Q: The target is a bacterial DUF2508 family protein: MFGKKKNPATYDEKYLLQELMMTKKAMYTAYSNLDNVTDPDLIDCYIYQLNSEQKRYNYLLAKAKESQLSASEF

The starting antibody Fv, numbered sequentially along each chain, is: VH: DVKLVESGGGLVKLGGSLKLSCAASGFTFNQYYLSWVRQTPEKRLELVATISPSGSLTYHPDTMKGRFTISRDNAKNTLYLQMSSLKSEDTALYYCARKLSKTVPGLAYWGQGTTLTVSS VL: DVVMTQTPLSLPVSLGDPASISCRSSQSLLFLPLFDRLHWYLQKPGQSPKLLIYKASNRASGVPDKFSGSGSGTDFTLKISRVEAEDQGVYFCSQSDWVLPTFGGGTKLEIK

The two are predicted to dock like this:
């Protein structure tokens, strides 16, 4: 009935890739906003957001690499 | 032209305090993060602190936290570093620095530096 | 903390010869997918650091094309195609976390 392998590692990998994509989009948005903003409080906000999203992305990327190595072994 | 001019360095005894200033001109001061970077006698460069454009957010490496306070006065286009409980390892040339642009975070504009010497 | 490891520490070079300096970071400097957060500086004796290369490979204004940067992620190289006397000084690489940059230990380039 279901011809494709489904297990927790593969399922977690799909959600992990979605989270990476969303984090990437958030970084692009904050970076684009930074280019056009002149208000000091908004500049503070976008840089803080960029730092936060970059840390989240680095965490998710490390998790994705672990998942892909495990998935590729199977 | 972007100009950054540090002042207030000098000779201070162990445990003493000193406030450094950086006068800025040639750019819209309140739109930029600003940093203090020091150069040790061994010529190593170390970030001391960074402050946000509004002055509401400050960032210190763990090793610098608690003894140094970065602040800014956007009406006077001036950056400050209040240093206290000074130790011999704080002897250095202190630079004020600004990023290349709002979107390129590399430090591109540096002052001439002001020297702090901590003596026993 | 992002540790920047720079080699060599001392680089004696004959006048007119090429030079190459290596910089390695403890973690990837790629800011997705826009650029690497790696910059190169030259500090001549008695002067403040001057930006040479930003975002790994972009020459700063007024920097001659004999300076070139390359690399991505964790491994970066600065090359000088023909060393001249005015190129002497200490070269630094730096990563630019938006708020907490860190620096390499420096490479002293001297004409031998």
């Amino acid at each position: 009935m279901f011809g494709k392998k489904k297990n927790p590692a593969t399922y977690d990998e799909k959600y992990l890739l979605q989270e990476l994509m969303m984090t990437k989009k958030a970084m692009y948005t904050a970076y684009s906003n930074l280019d056009n903003v002149t208000d000091p409080d908004l500049i503070d906000c976008y840089i803080y957001q960029l730092n936060s999203e970059q840390k989240r992305y680095n965490y998710l990327l490390a998790k994705a690499k672990e998942s892909q190595l495990s998935a590729s072994e199977f | 032209d972007v100009k950054l001019v540090e002042s207030g360095g000098g000779l201070v005894k162990l445990g003493g305090s000193l406030k450094l200033s950086c006068a800025a001109s040639g750019f819209t001061f309140n739109q930029y993060y600003l940093s203090w970077v020091r150069q040790t006698p061994e010529k190593r460069l170390e970030l001391v602190a960074t402050i946000s454009p509004s002055g509401s957010l400050t960032y210190h490496p763990d090793t610098m936290k608690g003894r140094f306070t970065i602040s800014r006065d956007n009406a006077k286009n001036t950056l400050y570093l209040q240093m206290s409980s000074l130790k011999s390892e704080d002897t250095a040339l202190y630079y004020c620095a600004r990023k290349l642009s709002k979107t390129v975070p590399g430090l591109a504009y540096w002052g001439q530096g002001t020297t702090l010497t901590v003596s026993s | 903390d992002v540790v920047m490891t720079q080699t060599p520490l001392s680089l004696p070079v004959s006048l007119g010869d090429p030079a190459s300096i290596s910089c390695r970071s403890s973690q990837s400097l790629l800011f997705l997918p826009l650029f690497d957060r790696l910059h190169w500086y030259l500090q001549k004796p008695g002067q403040s650091p001057k930006l040479l290369i930003y975002k790994a490979s972009n020459r700063a204004s007024g920097v001659p094309d004999k300076f070139s940067g390359s690399g991505s992620g964790t491994d970066f190289t600065l090359k000088i195609s023909r060393v001249e006397a005015e190129d002497q000084g200490v070269y630094f690489c730096s990563q630019s976390d938006w708020v907490l940059p860190t620096f390499g230990g420096g490479t002293k380039l001297e004409i031998k």

A: Every structure here is computed, and every statement about binding rests on a predicted interface score rather than a measurement.

Q: What does heavy-chain Q31I do in CDR-H1?

A: The glutamine rests against target T38 and I43. With isoleucine, predicted affinity is about the same, so the parent stays. The new side chain meets the same residues, suggesting that the amide adds little.

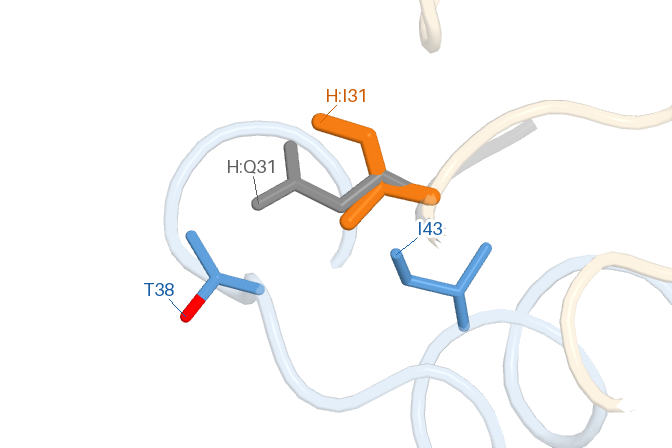
Heavy-chain Q31I beside target T38 and I43, with the old side chain gray, the new one orange and target residues blue. The close-ups each come from a single predicted structure, whose polar contacts are dashed; the discussion ignores those that don't recur across predictions.

Q: And light-chain L30D, in CDR-L1?

A: The leucine only grazes target Q54. The candidate is level with the parent by the score and is not kept. Aspartate is just as peripheral, and a hydrogen bond from heavy-chain S54 to target D41 disappears at no apparent cost.

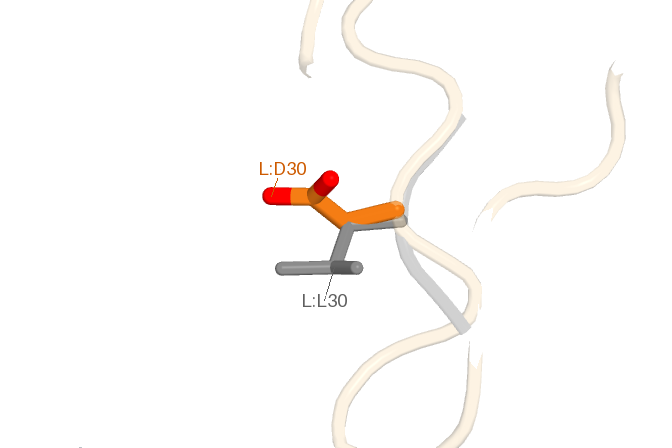
Light-chain L30D, with no target residue near enough to draw.

Q: What about light-chain L32G in the same loop?

A: This leucine lies against target K24 and Y57. Predicted affinity increases, and the candidate becomes the parent. The glycine backbone hydrogen-bonds to target Q54, while light-chain P33 reaches target Y57 and light-chain L34 reaches target M27. Removing the side chain probably lets the loop settle closer to the helices.

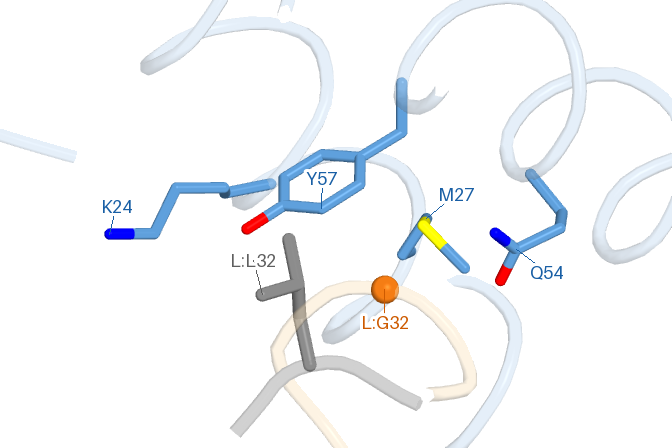
Light-chain L32G with target K24, M27, Q54 and Y57.

Q: How does the neighboring light-chain P33N fare?

A: The proline contacts target K24, Y28 and Y57. This candidate is expected to be a weaker binder and is dropped. Asparagine trades that packing for hydrogen bonds to target Y28, and light-chain L34 loses target M27 and Y31. The new polar bonds, even with some packing gained elsewhere, apparently cannot replace the ring's shape and rigidity.

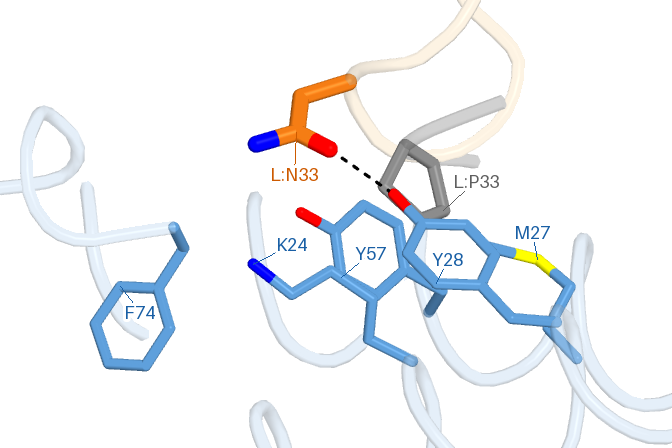
Light-chain P33N with target K24, M27, Y28 and Y57.

Q: What happens with light-chain G32M?

A: The parent's glycine bonds to target Q54 through its backbone. Predicted affinity decreases, so glycine stays. Methionine touches target K24, M27 and Y57, but the backbone bond goes, along with the neighboring contacts that glycine brings. Like leucine, it seems to prop the loop away from the target.

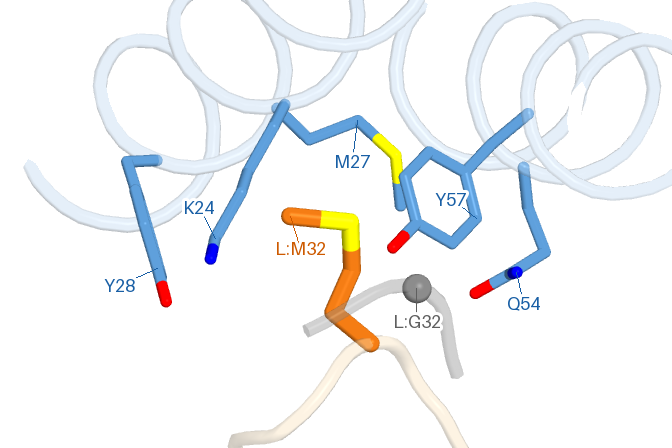
Light-chain G32M with target K24, M27, Q54 and Y57.

Q: What does heavy-chain P53R do in CDR-H2?

A: That proline sits against target P40 and I43. The candidate is far inferior by the score and is discarded. Its bound structure cannot be modelled reliably, so the new contacts are unknown. A long, charged side chain may fit this nonpolar patch poorly, or the loop may need proline's constraint.

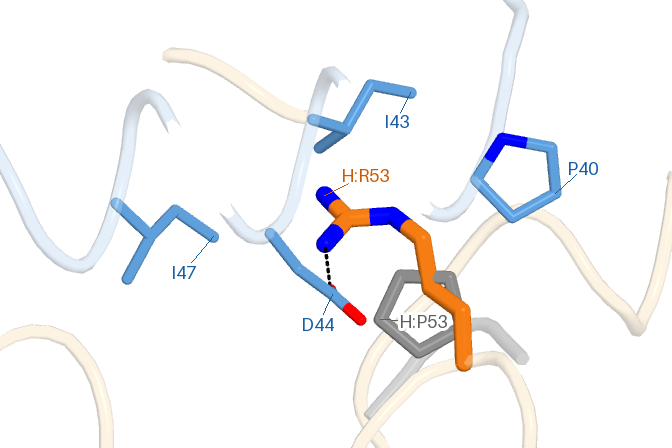
Heavy-chain P53R with target P40, I43, D44 and I47.

Q: And heavy-chain K102W, in CDR-H3?

A: The lysine hydrogen-bonds to the backbone of target V37. Predicted affinity decreases sharply, and the parent stands. Tryptophan contacts target L34, I43 and I47, and its backbone bonds to target D35, but the lysine's bond is gone. Heavy-chain Q31 also loses target I43, and heavy-chain T103 loses target L34, so the large ring probably crowds its neighbors.

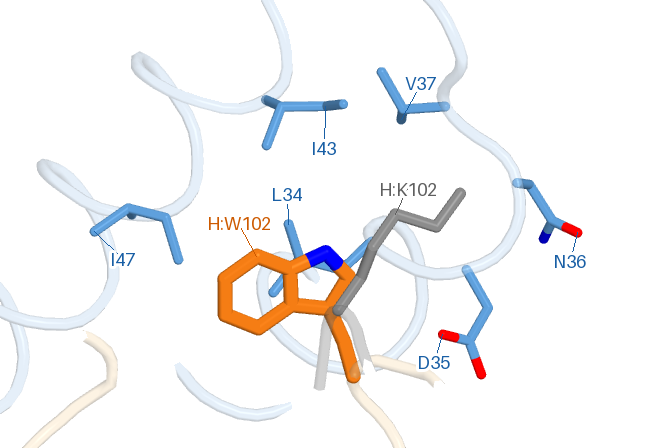
Heavy-chain K102W with target L34, D35, V37, I43 and I47.

Q: Back in CDR-L1, what comes of light-chain P33L?

A: It replaces the proline that meets target K24, Y28 and Y57. The result is inferior by the score and is set aside. Leucine keeps only target K24, and light-chain G32 loses its bond to target Q54. Since polar and nonpolar replacements both fall short, proline likely helps hold the loop's shape.

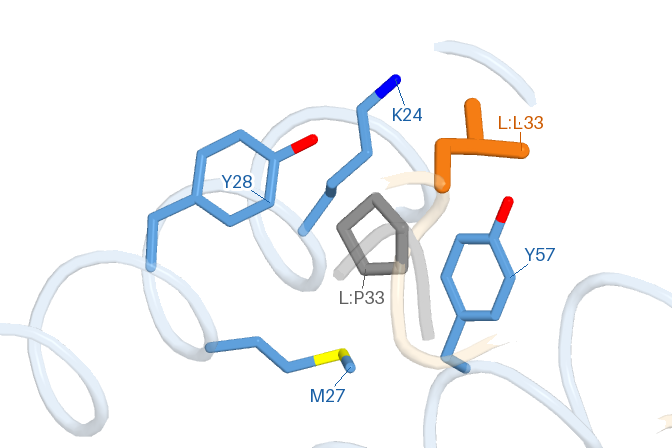
Light-chain P33L with target K24, M27, Y28 and Y57.

Q: How about heavy-chain T103M in CDR-H3?

A: The threonine touches target Y31, L34 and D35, with a backbone hydrogen bond to that tyrosine. Predicted affinity is essentially unchanged, and threonine stays. Methionine preserves all these contacts, which suggests there is room for a longer side chain but little to gain from it.

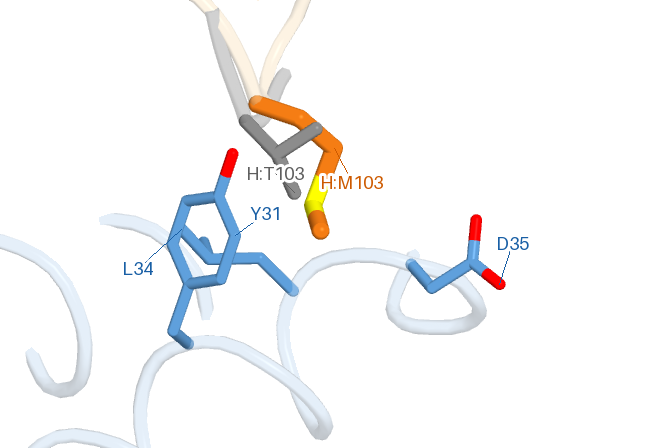
Heavy-chain T103M with target Y31, L34 and D35.

Q: What follows from heavy-chain K102L?

A: The parent's lysine reaches the backbone of target V37. A weaker binder is expected with leucine, so it is not adopted. Leucine touches target I43 but cannot make the hydrogen bond, and heavy-chain T103 loses target D35. Together with tryptophan, this suggests that the target loop favors lysine's flexible reach and amino group over hydrophobic bulk.

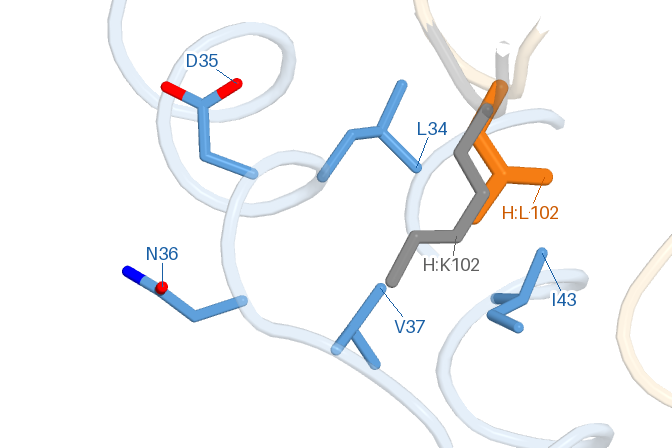
Heavy-chain K102L with target L34, D35, V37 and I43.

Q: What about light-chain P101T, in CDR-L3?

A: This proline has no consistent contact with the target. The candidate is superior by the score and becomes the parent, retaining light-chain L32G. Threonine makes no consistent contact either, but the light-chain L30 backbone gains a hydrogen bond to target Q54, while heavy-chain S54 loses its bond to target D41. The effect is presumably indirect, perhaps through loop positioning.

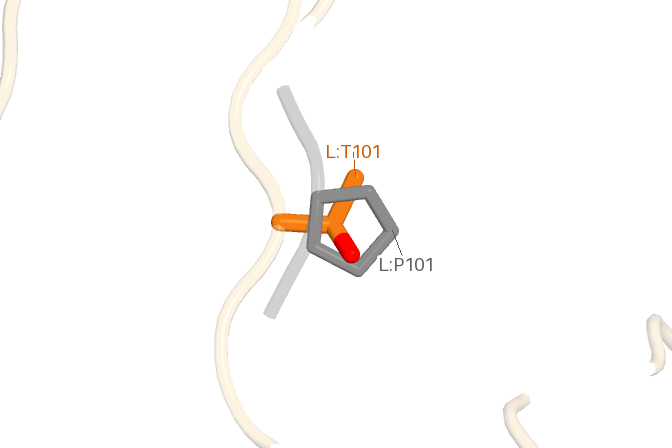
Light-chain P101T, with no target residue close enough to show.

Q: How does light-chain L34S turn out?

A: This CDR-L1 leucine nestles against target M27, Y28 and Y31. The candidate is expected to be a much weaker binder, so leucine remains. Serine only brushes target Y28, and light-chain P33 loses target M27 and Y28. A small polar group probably leaves this hydrophobic, aromatic patch poorly covered.

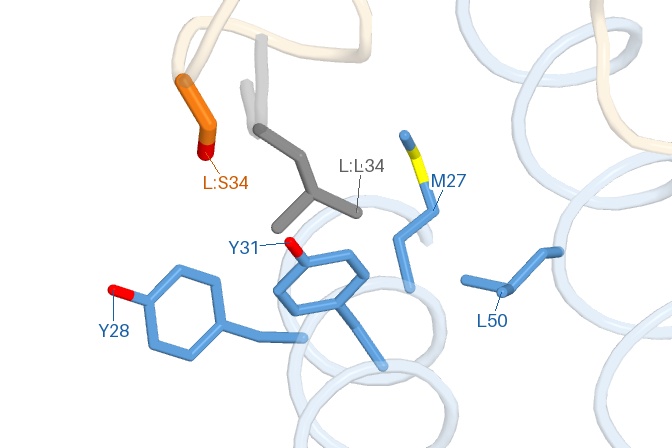
Light-chain L34S with target M27, Y28, Y31 and L50.

Q: And heavy-chain T103S?

A: The threonine still contacts target Y31, L34 and D35. The score shows no real difference, and the parent is retained. Serine keeps the backbone bond to target Y31 and adds hydrogen bonds to target D35, but packs less, and light-chain G32 loses its bond to target Q54. These changes may cancel. Serine, threonine and methionine share the backbone bond, which may matter more than side-chain identity.

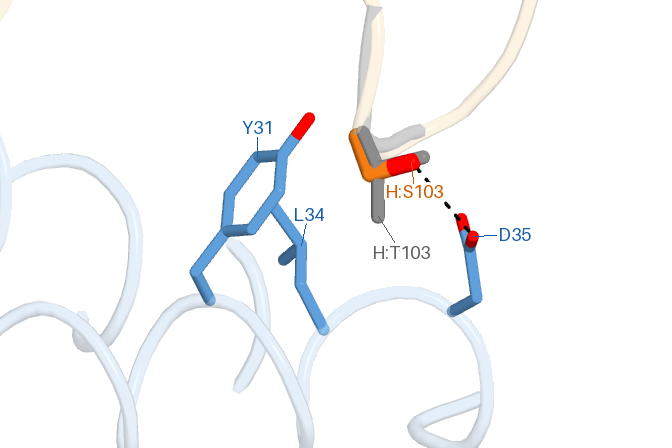
Heavy-chain T103S with target Y31, L34 and D35.

Q: What does the charge reversal heavy-chain K99E do?

A: This CDR-H3 lysine makes no lasting contact with the target. Predicted affinity increases, and the mutation joins the parent. Glutamate also lacks a lasting contact, yet heavy-chain K102 gains a bond to the backbone of target L34, heavy-chain S54 meets target D41, and light-chain F31 meets target N51. Less positive charge might reposition the loop, but the contacts do not establish the cause.

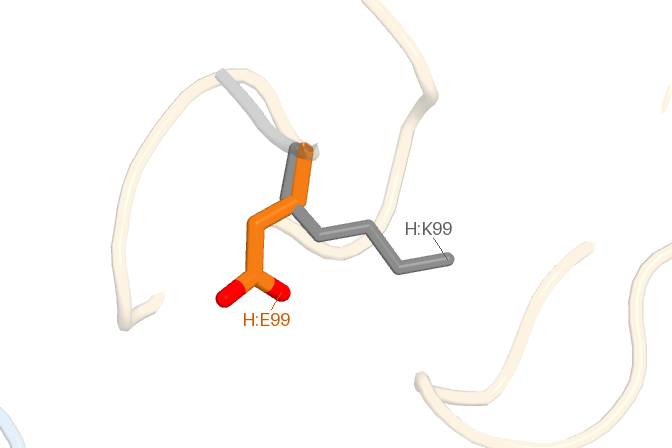
Heavy-chain K99E, with no target residue within drawing range.

Q: What about light-chain D97N in CDR-L3?

A: The aspartate lies against target N51 and hydrogen-bonds to it through its own backbone. Predicted affinity holds about steady, leaving the parent in place. Asparagine keeps both interactions, so the charge seems unimportant here.

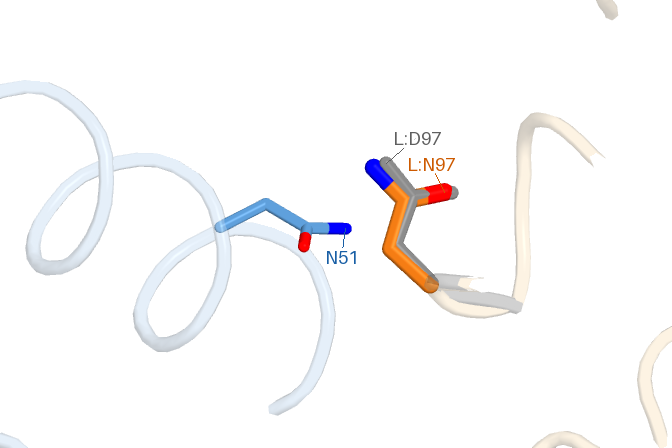
Light-chain D97N with target N51.

Q: Which design is best overall?

A: It combines light-chain L32G and P101T with heavy-chain K99E. Its interface is confidently modelled, and it is expected to be a much stronger binder than the starting antibody.

Its sequence is: VH: DVKLVESGGGLVKLGGSLKLSCAASGFTFNQYYLSWVRQTPEKRLELVATISPSGSLTYHPDTMKGRFTISRDNAKNTLYLQMSSLKSEDTALYYCARELSKTVPGLAYWGQGTTLTVSS VL: DVVMTQTPLSLPVSLGDPASISCRSSQSLLFGPLFDRLHWYLQKPGQSPKLLIYKASNRASGVPDKFSGSGSGTDFTLKISRVEAEDQGVYFCSQSDWVLTTFGGGTKLEIK

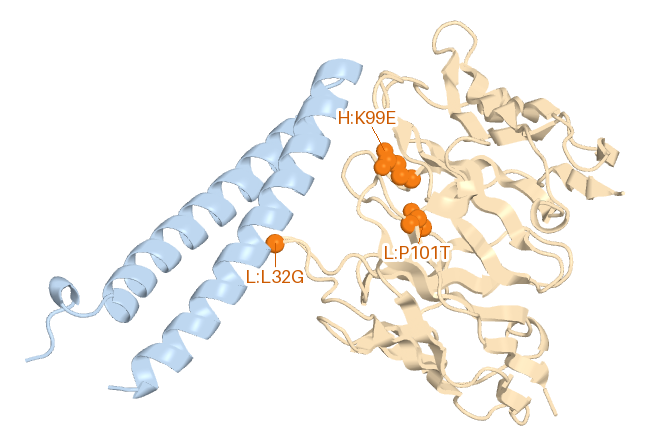
The final complex, with the target pale blue, the binder pale orange and the side chains that differ from the start as orange spheres.

Q: What does this target want from a binder?

A: The predictions favor nonpolar cover for its helices. Light-chain P33 and L34 supply a rigid ring and a hydrophobic side chain around target M27 and Y28, while glycine at light-chain 32 appears to let the backbone approach target Q54. The aromatic light-chain F31 and W98 both meet target L50, and heavy-chain S52, S54 and S56 hydrogen-bond to target D44, though no candidate tests these residues.

In the heavy chain, the predictions favor proline at 53 against target P40 and I43, and lysine at 102 bonding to the backbone of target L34, D35 and V37. Away from direct contact, they prefer threonine at light-chain 101 and glutamate at heavy-chain 99. Heavy-chain 31 and 103 and light-chain 30 and 97 tolerate the mutations tried.

They disfavor bulk at light-chain 32, replacing the proline at light-chain 33, a small polar residue at light-chain 34, arginine at heavy-chain 53, and hydrophobic replacements for heavy-chain K102.